# A nanobody against a Streptomyces sioyaensis transcriptional regulator

The target was a transcriptional regulator from Streptomyces sioyaensis, possibly just one domain of it: MTAYRVTARHAAKWWALEVPDLPGVFSQAKRLDKAEEAAREAIAVMLDVETEDVEVEIEPVLPSSRMHVG

The starting nanobody, numbered sequentially along its chain, was: EVQLVESGGGLVQPGGSLRLSCAASGSIFNVVLMAWYRQAPGKGRELVAGIRGGSSINYADSVKGRFTISRDNAKNTLYLQMNSLRPEDTAVYYCAFLMRDEDRGISRYYWGQGTLVTVSS

This is the structural model for those sequences.
Amino acid sequence: MTAYRVTARHAAKWWALEVPDLPGVFSQAKRLDKAEEAAREAIAVMLDVETEDVEVEIEPVLPSSRMHVG
Amino acid sequence: EVQLVESGGGLVQPGGSLRLSCAASGSIFNVVLMAWYRQAPGKGRELVAGIRGGSSINYADSVKGRFTISRDNAKNTLYLQMNSLRPEDTAVYYCAFLMRDEDRGISRYYWGQGTLVTVSS
Repeated sequence: MTAYRVTARHAAKWWALEVPDLPGVFSQAKRLDKAEEAAREAIAVMLDVETEDVEVEIEPVLPSSRMHVG
Repeated sequence: EVQLVESGGGLVQPGGSLRLSCAASGSIFNVVLMAWYRQAPGKGRELVAGIRGGSSINYADSVKGRFTISRDNAKNTLYLQMNSLRPEDTAVYYCAFLMRDEDRGISRYYWGQGTLVTVSS
């Protein structure tokens, strides 16, 4: 059983969640510690399975970093 | 409480058209996504078309150019105009709203009951 990768991008005070291997599955969480719950519920609905049967790995995506010149 | 009711499905010949409607009622607020999903027998649900942020429209590649999503803000109604229908479009079509629940700190999908679209000669 393989965990689904879930990308998390912060925008407008919420983390937007997307599932690369399941296009069209979206969710949002206000905090990263809520992201697993939100993603599991969305995936379970799309696959018509129980939430307990869904495993996810949350991958925060950071904005592009700038080079430090000093 | 939120209720979504789809209508407009039916049997149509290949090349035909249908217009689906989704009437939303109840406490509609903090909507992040309004979308149509579809589910063919033995498969999971797939995104067909969605409106994000109130104005950003996305389509699945398989329907681009043939389907048009729209909404009527005054009536809380979401539409899907389906043209040039093909047998592979046969599925139960679901209306979905993704809404933020500020108290729980997560977003949740709300779904209609589905409306069957059959494309067959």

All structures and binding effects described here were predicted by computation, and none was measured in a laboratory.

Trial 1. The CDR3 mutations L98S and R100N were predicted to diminish binding sharply. L98 had rested against F26, on a target strand, and serine made no lasting contact. N100 still met target W14 and hydrogen-bonded to Q28, while the binder's Y109 shifted from target A42 and M46 to F26. Lost hydrophobic packing was a plausible cause, and the starting sequence remained the working design.

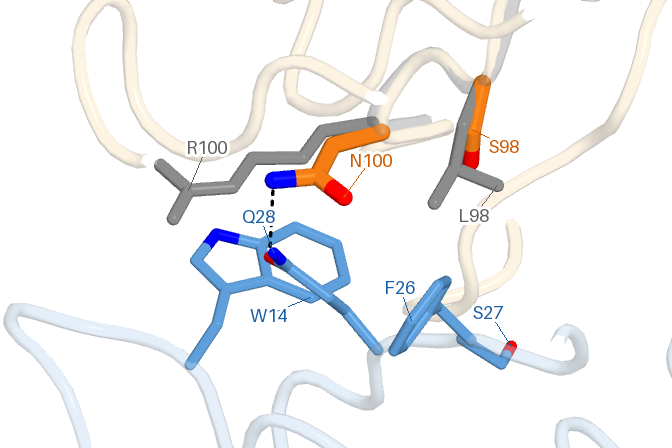
R100N and L98S near target W14, F26, S27 and Q28, with old side chains gray, new ones orange and target residues blue. Dashes in these pictures mark polar contacts in a single prediction; some don't hold up in repeat predictions, and the text doesn't count them.

Trial 2. V32Q in CDR1, with L98I and I106L in CDR3, was far inferior by the score. Q32 added a hydrogen bond to target Q28, and I98 still reached F26. At binder position 106, isoleucine had lain against K34 and A38 on the target helix, whereas leucine met E37. Swapping isomers preserves hydrophobicity but moves the branch point, so shape may have mattered.

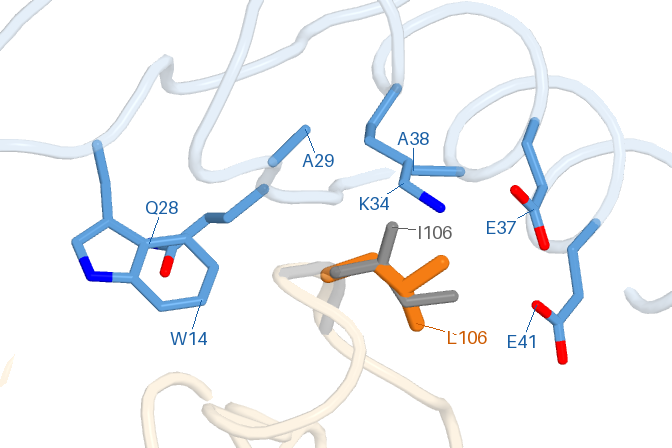
I106L beside target K34, E37 and A38.

Trial 3. L98I and R104T, both in CDR3, were predicted to be severely damaging. I98 again kept contact with target F26. R104 had formed a salt bridge with target E37 and a backbone hydrogen bond to K34, but the short, neutral threonine only grazed K34. Either those losses or isoleucine's different shape could have been responsible.

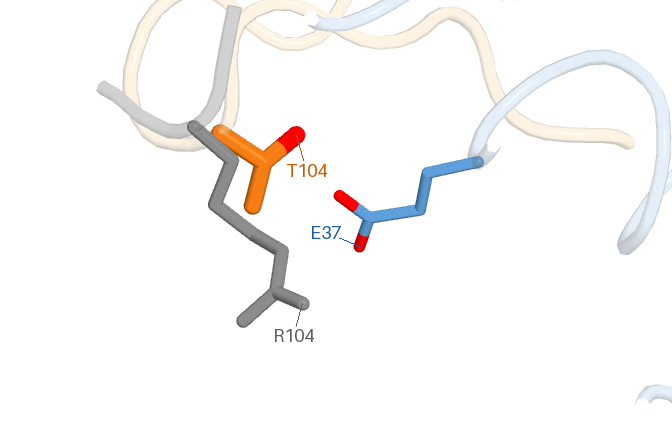
R104T near target E37.

Trial 4. Pairing R104N with Y109R in CDR3 was predicted to diminish binding greatly, and the complex could not be modelled reliably. Y109 had hydrogen-bonded to the backbone of target F26 while covering A42 and M46. That nonpolar patch probably suited a ring better than a charge, although the binder had also given up the arginine that paired with target E37.

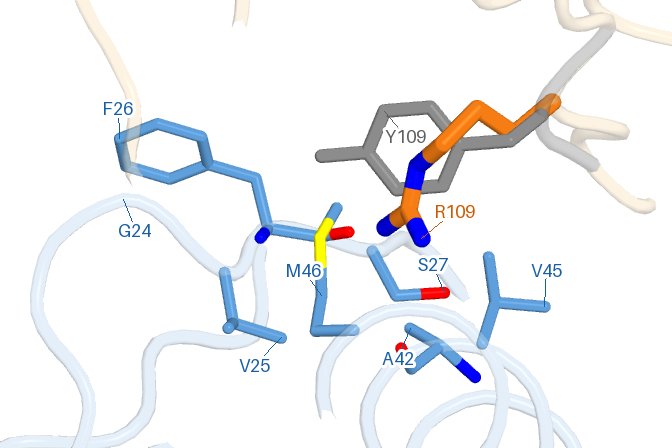
Y109R laid onto the earlier design's pose, near target F26, A42 and M46.

Trial 5. L98E with R100N came out far inferior by the score. The binder's placement was too uncertain to read new contacts. Glutamate replaced the leucine that had touched target F26, and burying a carboxylate beside a nonpolar ring is usually costly, which may have contributed.

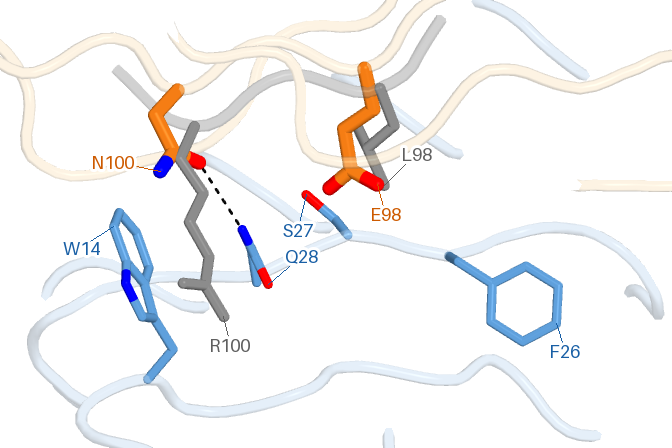
R100N and L98E with target W14, F26, S27 and Q28.

Trial 6. R52F in CDR2 and R100P in CDR3 were predicted to be tolerated, leaving the working design as it was. Binder position 52 traded a salt bridge with target E18 for ring contact with F26. P100 stayed against target W14 but lost the hydrogen bond to Q28. Neither arginine appeared indispensable, though a gain at one position could have hidden a loss at the other.

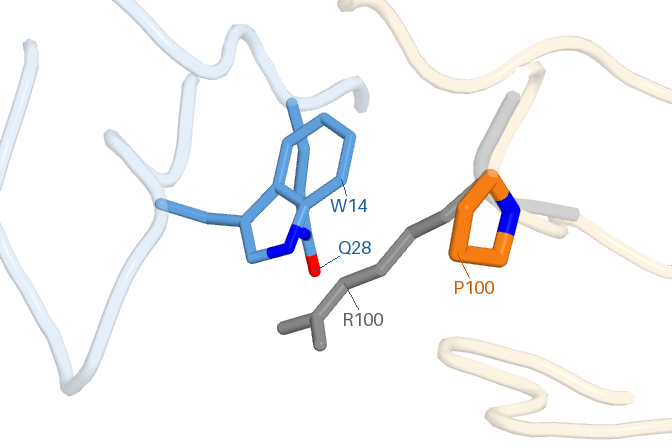
R100P beside target W14 and Q28.

Trial 7. The CDR3 combination L98S, R100M and I106T was predicted to diminish binding. The loop sat differently: S98 left target F26 to hydrogen-bond with S27 and Q28, and M100 left W14 for A29 and the helix residues K34, E37 and A38. T106 merely brushed target E41. The new contacts apparently did not repay the loss of the original hydrophobic ones.

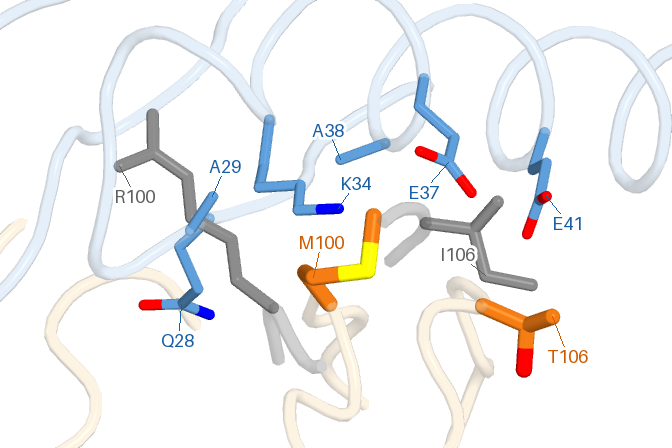
R100M and I106T, with the old binder laid onto the new pose, near target Q28, A29, K34, E37, A38 and E41.

Trial 8. R100Y, G105K and Y109G together were predicted to be highly damaging, with no dependable model of the complex. In the working design, G105 had made a main-chain hydrogen bond with K30 in a target loop. Lysine could have restricted that backbone and brought like charges together, while Y109G removed the ring covering target A42 and M46.

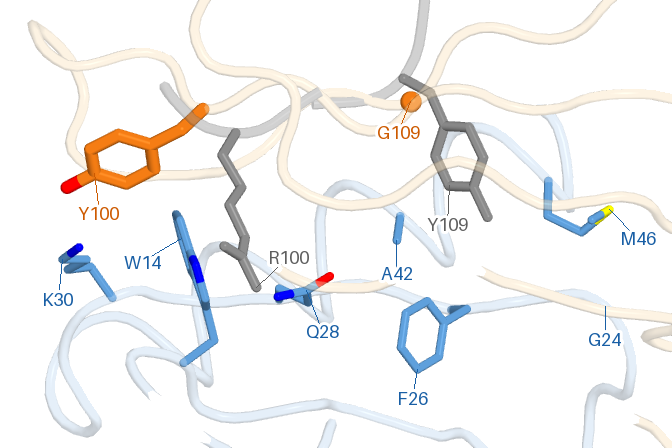
Y109G and R100Y with target W14, F26, Q28, A42 and M46.

Trial 9. I106Y and S107A in CDR3 were predicted to boost binding, and both entered the working design. Y106 spread across target A29, E37, A38 and E41 and hydrogen-bonded to the glutamates. A107 lacked serine's hydroxyl bonds to target S27 and Q28 but kept the main-chain pairing with Q28. Elsewhere, the binder's L98 gained contact with target S27 and Y109 with F26, while R104 lost its bridge to E37. Broader helix coverage or a snugger fit along the strand could explain the gain.

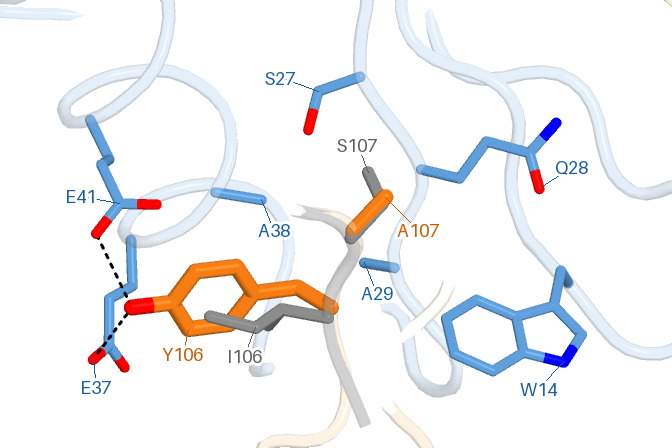
I106Y and S107A near target S27, Q28, A29, E37, A38 and E41.

Trial 10. G53D in CDR2 with M99K in CDR3 was superior by the score, and the pair was carried forward. Neither original residue had held the target, and afterwards D53 only skimmed target Q28 while K99 made no lasting contact. Target E41 exchanged the binder's R108 and Y106 for R104 as its polar partner. These contacts did not explain the improvement.

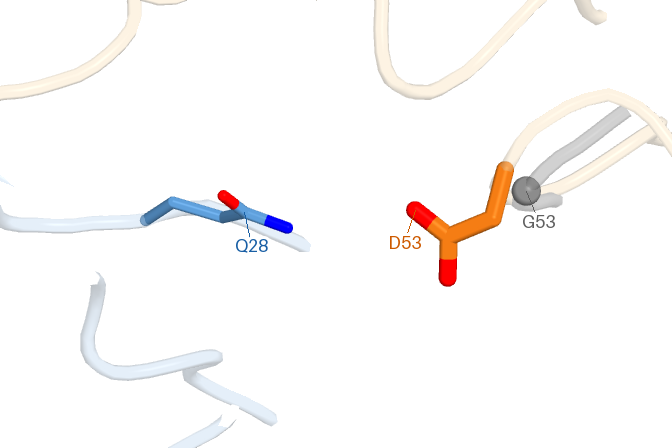
G53D near target Q28.

Trial 11. L33R in CDR1, combined with G105N and Y106W, was predicted to diminish binding substantially. R33 put a charge where leucine had met target F26, though it added a hydrogen bond to the G24 backbone. N105 kept its main-chain bond and pressed against target K30 and R31, and W106 lost tyrosine's hydrogen bond to E37. The binder's L47 came away from target F26, and Y109 and W111 from M46, suggesting a loosened hydrophobic interface.

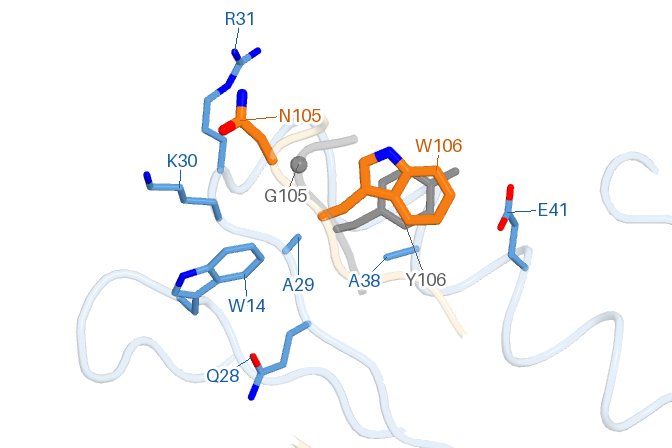
Y106W and G105N near target A29, K30, R31, A38 and E41.

Trial 12. G105N with A107L was far inferior by the score. Both residues retained their main-chain bonds, to target K30 and Q28 respectively, and N105 also touched K34. However, the binder's V32 lost contact with target Q28, and L98 with S27. Extra bulk along this closely paired stretch may have pushed its neighbours away.

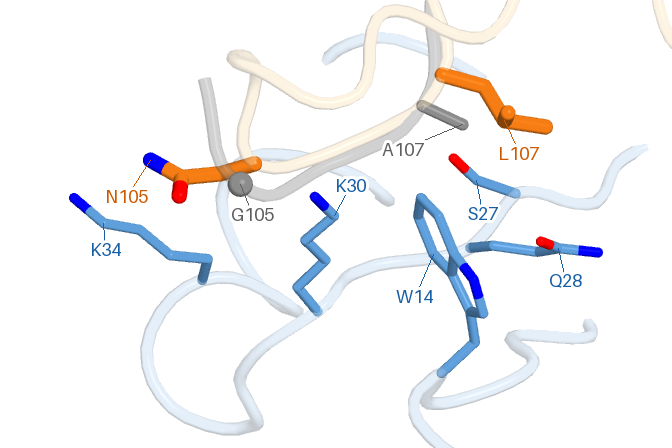
G105N and A107L beside target S27, Q28, K30 and K34.

Trial 13. L98Y, G105K and Y106L were predicted to be very damaging, and no trustworthy binding geometry emerged. The mutations enlarged the residue that had fitted against target F26 and S27, replaced the glycine next to K30, and removed the ring from the target helix. Their effects could not be separated.

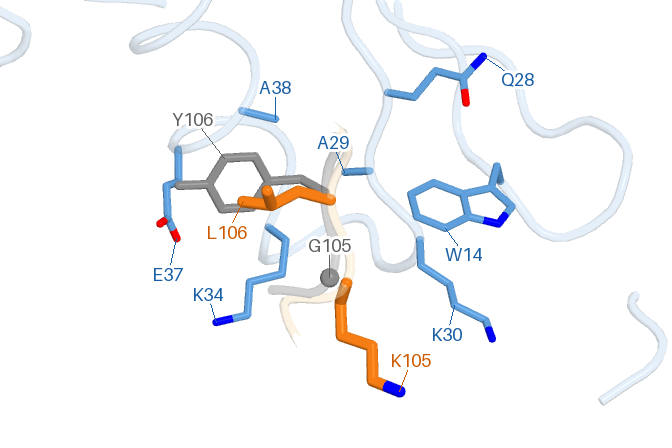
Y106L and G105K with target A29, K30, K34, E37 and A38.

Trial 14. V32Y, D101I and Y106W made the design inferior by the score. Y32 touched target Q28 as valine had, and CDR3 position 101 remained on the fringe of target W14. W106 covered much the same surface as tyrosine, hydrogen-bonding to target E41 instead of E37. Larger side chains thus found little new surface, but the contacts gave no clear reason for the decline.

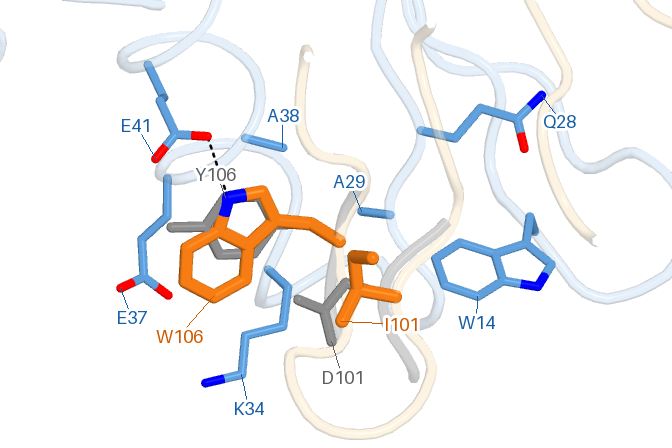
Y106W and D101I near target W14, A29, K34, E37, A38 and E41.

Trial 15. F29S in CDR1, with R52W and N58I in CDR2, was predicted to be advantageous, and all three joined the working design. W52 gave up the salt bridge to target E18 and lay against F26, which I58 touched lightly. Binder position 29 made no sustained contact before or after, and R108 took over from R104 in pairing with target E41. A more hydrophobic surround for target F26 was a plausible explanation, consistent with the earlier tolerance of the R52F variant.

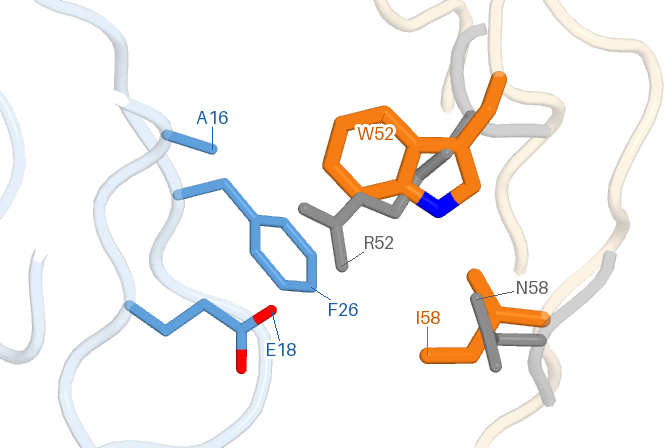
R52W and N58I near target A16, E18 and F26.

Trial 16. For G105N with A107P, the prediction was a steep fall in binding. N105 again kept its bond to target K30 and touched K34. P107 stayed against target Q28 but lost the main-chain hydrogen bonding, as might be expected of a residue with no amide hydrogen. The binder's E102 also lost its salt bridge with target K30, and L98 its contact with S27. Disrupted strand pairing probably contributed.

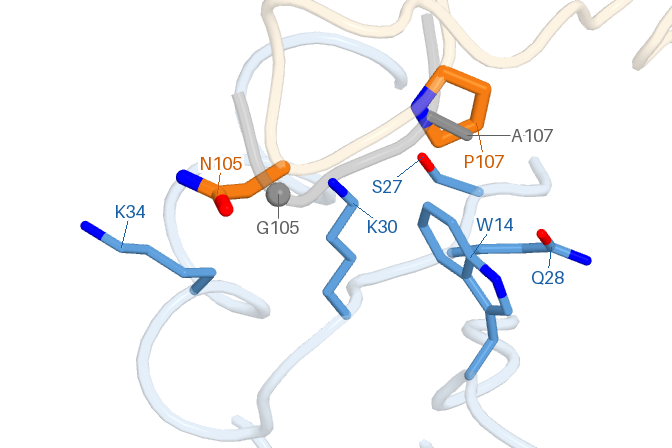
G105N and A107P beside target S27, Q28, K30 and K34.

Trial 17. The CDR3 mutations R100Y and R108Y were predicted to be strongly damaging. Y100 lay against target W14 and K30 without arginine's hydrogen bond to Q28, and the binder's E102 no longer paired with K30. Y108 still touched target E41 but could not form a salt bridge. Since the R100P variant had been tolerated without its bond to target Q28, crowding or lost charge pairing seemed likelier causes.

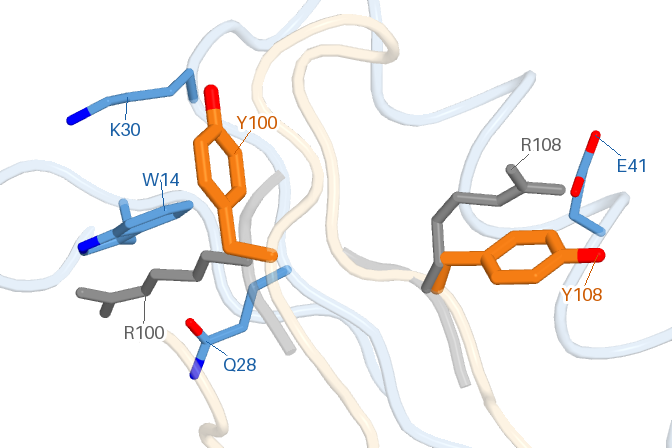
R100Y and R108Y near target W14, Q28, K30 and E41.

Trial 18. I28T in CDR1, with K99Q and Y106I, was about level by the score and was not adopted. Binder positions 28 and 99 had no persistent target contact in either form. I106 kept target E37 and A38 but lost A29, while the binder's R104 gained salt bridges to E37 and E41. Tyrosine at 106 therefore looked replaceable in this setting, a caution against crediting it alone for trial 9.

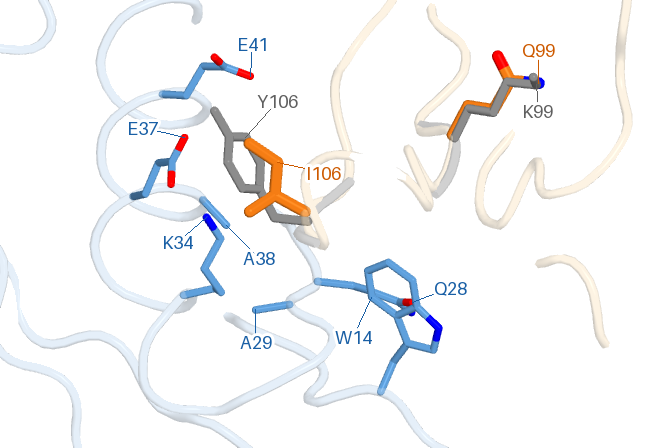
Y106I and K99Q with target A29, E37, A38 and E41.

Trial 19. L33K with A107T was predicted to diminish binding markedly. K33 still met target F26, and T107 restored hydrogen bonds to S27 and Q28 like those of the original serine. Yet the binder's V32 lost target Q28, L47 lost F26 and R45 lost M46. A charge beside the target's phenyl ring, or a branched residue against its strand, may have cost more than the new bonds returned.

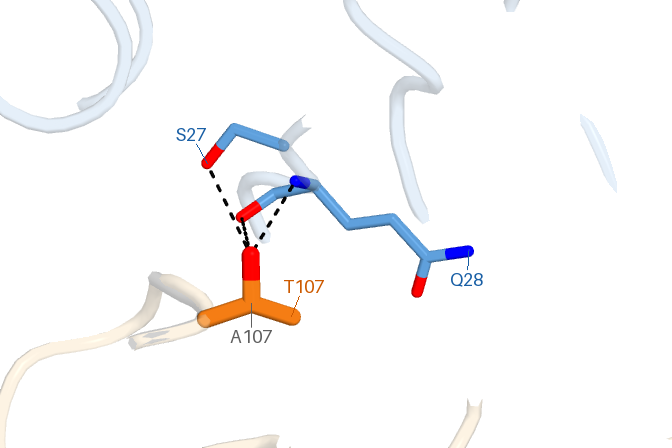
A107T beside target S27 and Q28.

The best design overall came from trial 15 and carried F29S, R52W, G53D, N58I, M99K, I106Y and S107A. It was far superior to the start by the score, with a confidently modelled interface. Its sequence was: EVQLVESGGGLVQPGGSLRLSCAASGSISNVVLMAWYRQAPGKGRELVAGIWDGSSIIYADSVKGRFTISRDNAKNTLYLQMNSLRPEDTAVYYCAFLKRDEDRGYARYYWGQGTLVTVSS

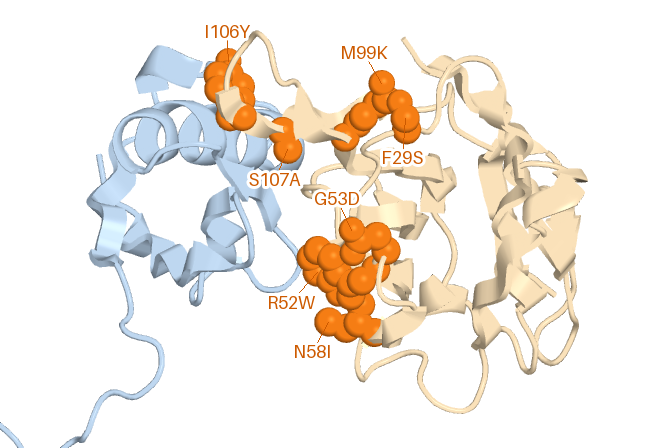
The final complex, with the target pale blue, the binder pale orange and side chains that differ from the start as orange spheres.

So what did this target want? The predictions favored a hydrophobic cradle around target F26, built from the binder's L33, L47, W52, L98 and Y109. They also favored aromatic cover for the target's A42, V45 and M46, supplied by Y109 and the framework residues Y37 and W111. Along the target strand and the loop after it, they favored main-chain pairing through small residues, with binder A107 against Q28 and G105 against K30. On the helix near target A38, binder position 106 did best with tyrosine or isoleucine. Around the edges, the favored design paired its E102 with target K30 and R108 with E41, and laid R100 against W14, where a variant with proline was also tolerated.

The predictions argued against charged residues at binder positions 33, 98 and 109, any tested replacement of L98 or G105, and leucine, threonine or proline at 107. Because mutations always came in groups, these preferences were inferences about individual positions. Across the trials, added hydrogen bonds did not rescue variants that lost close nonpolar packing.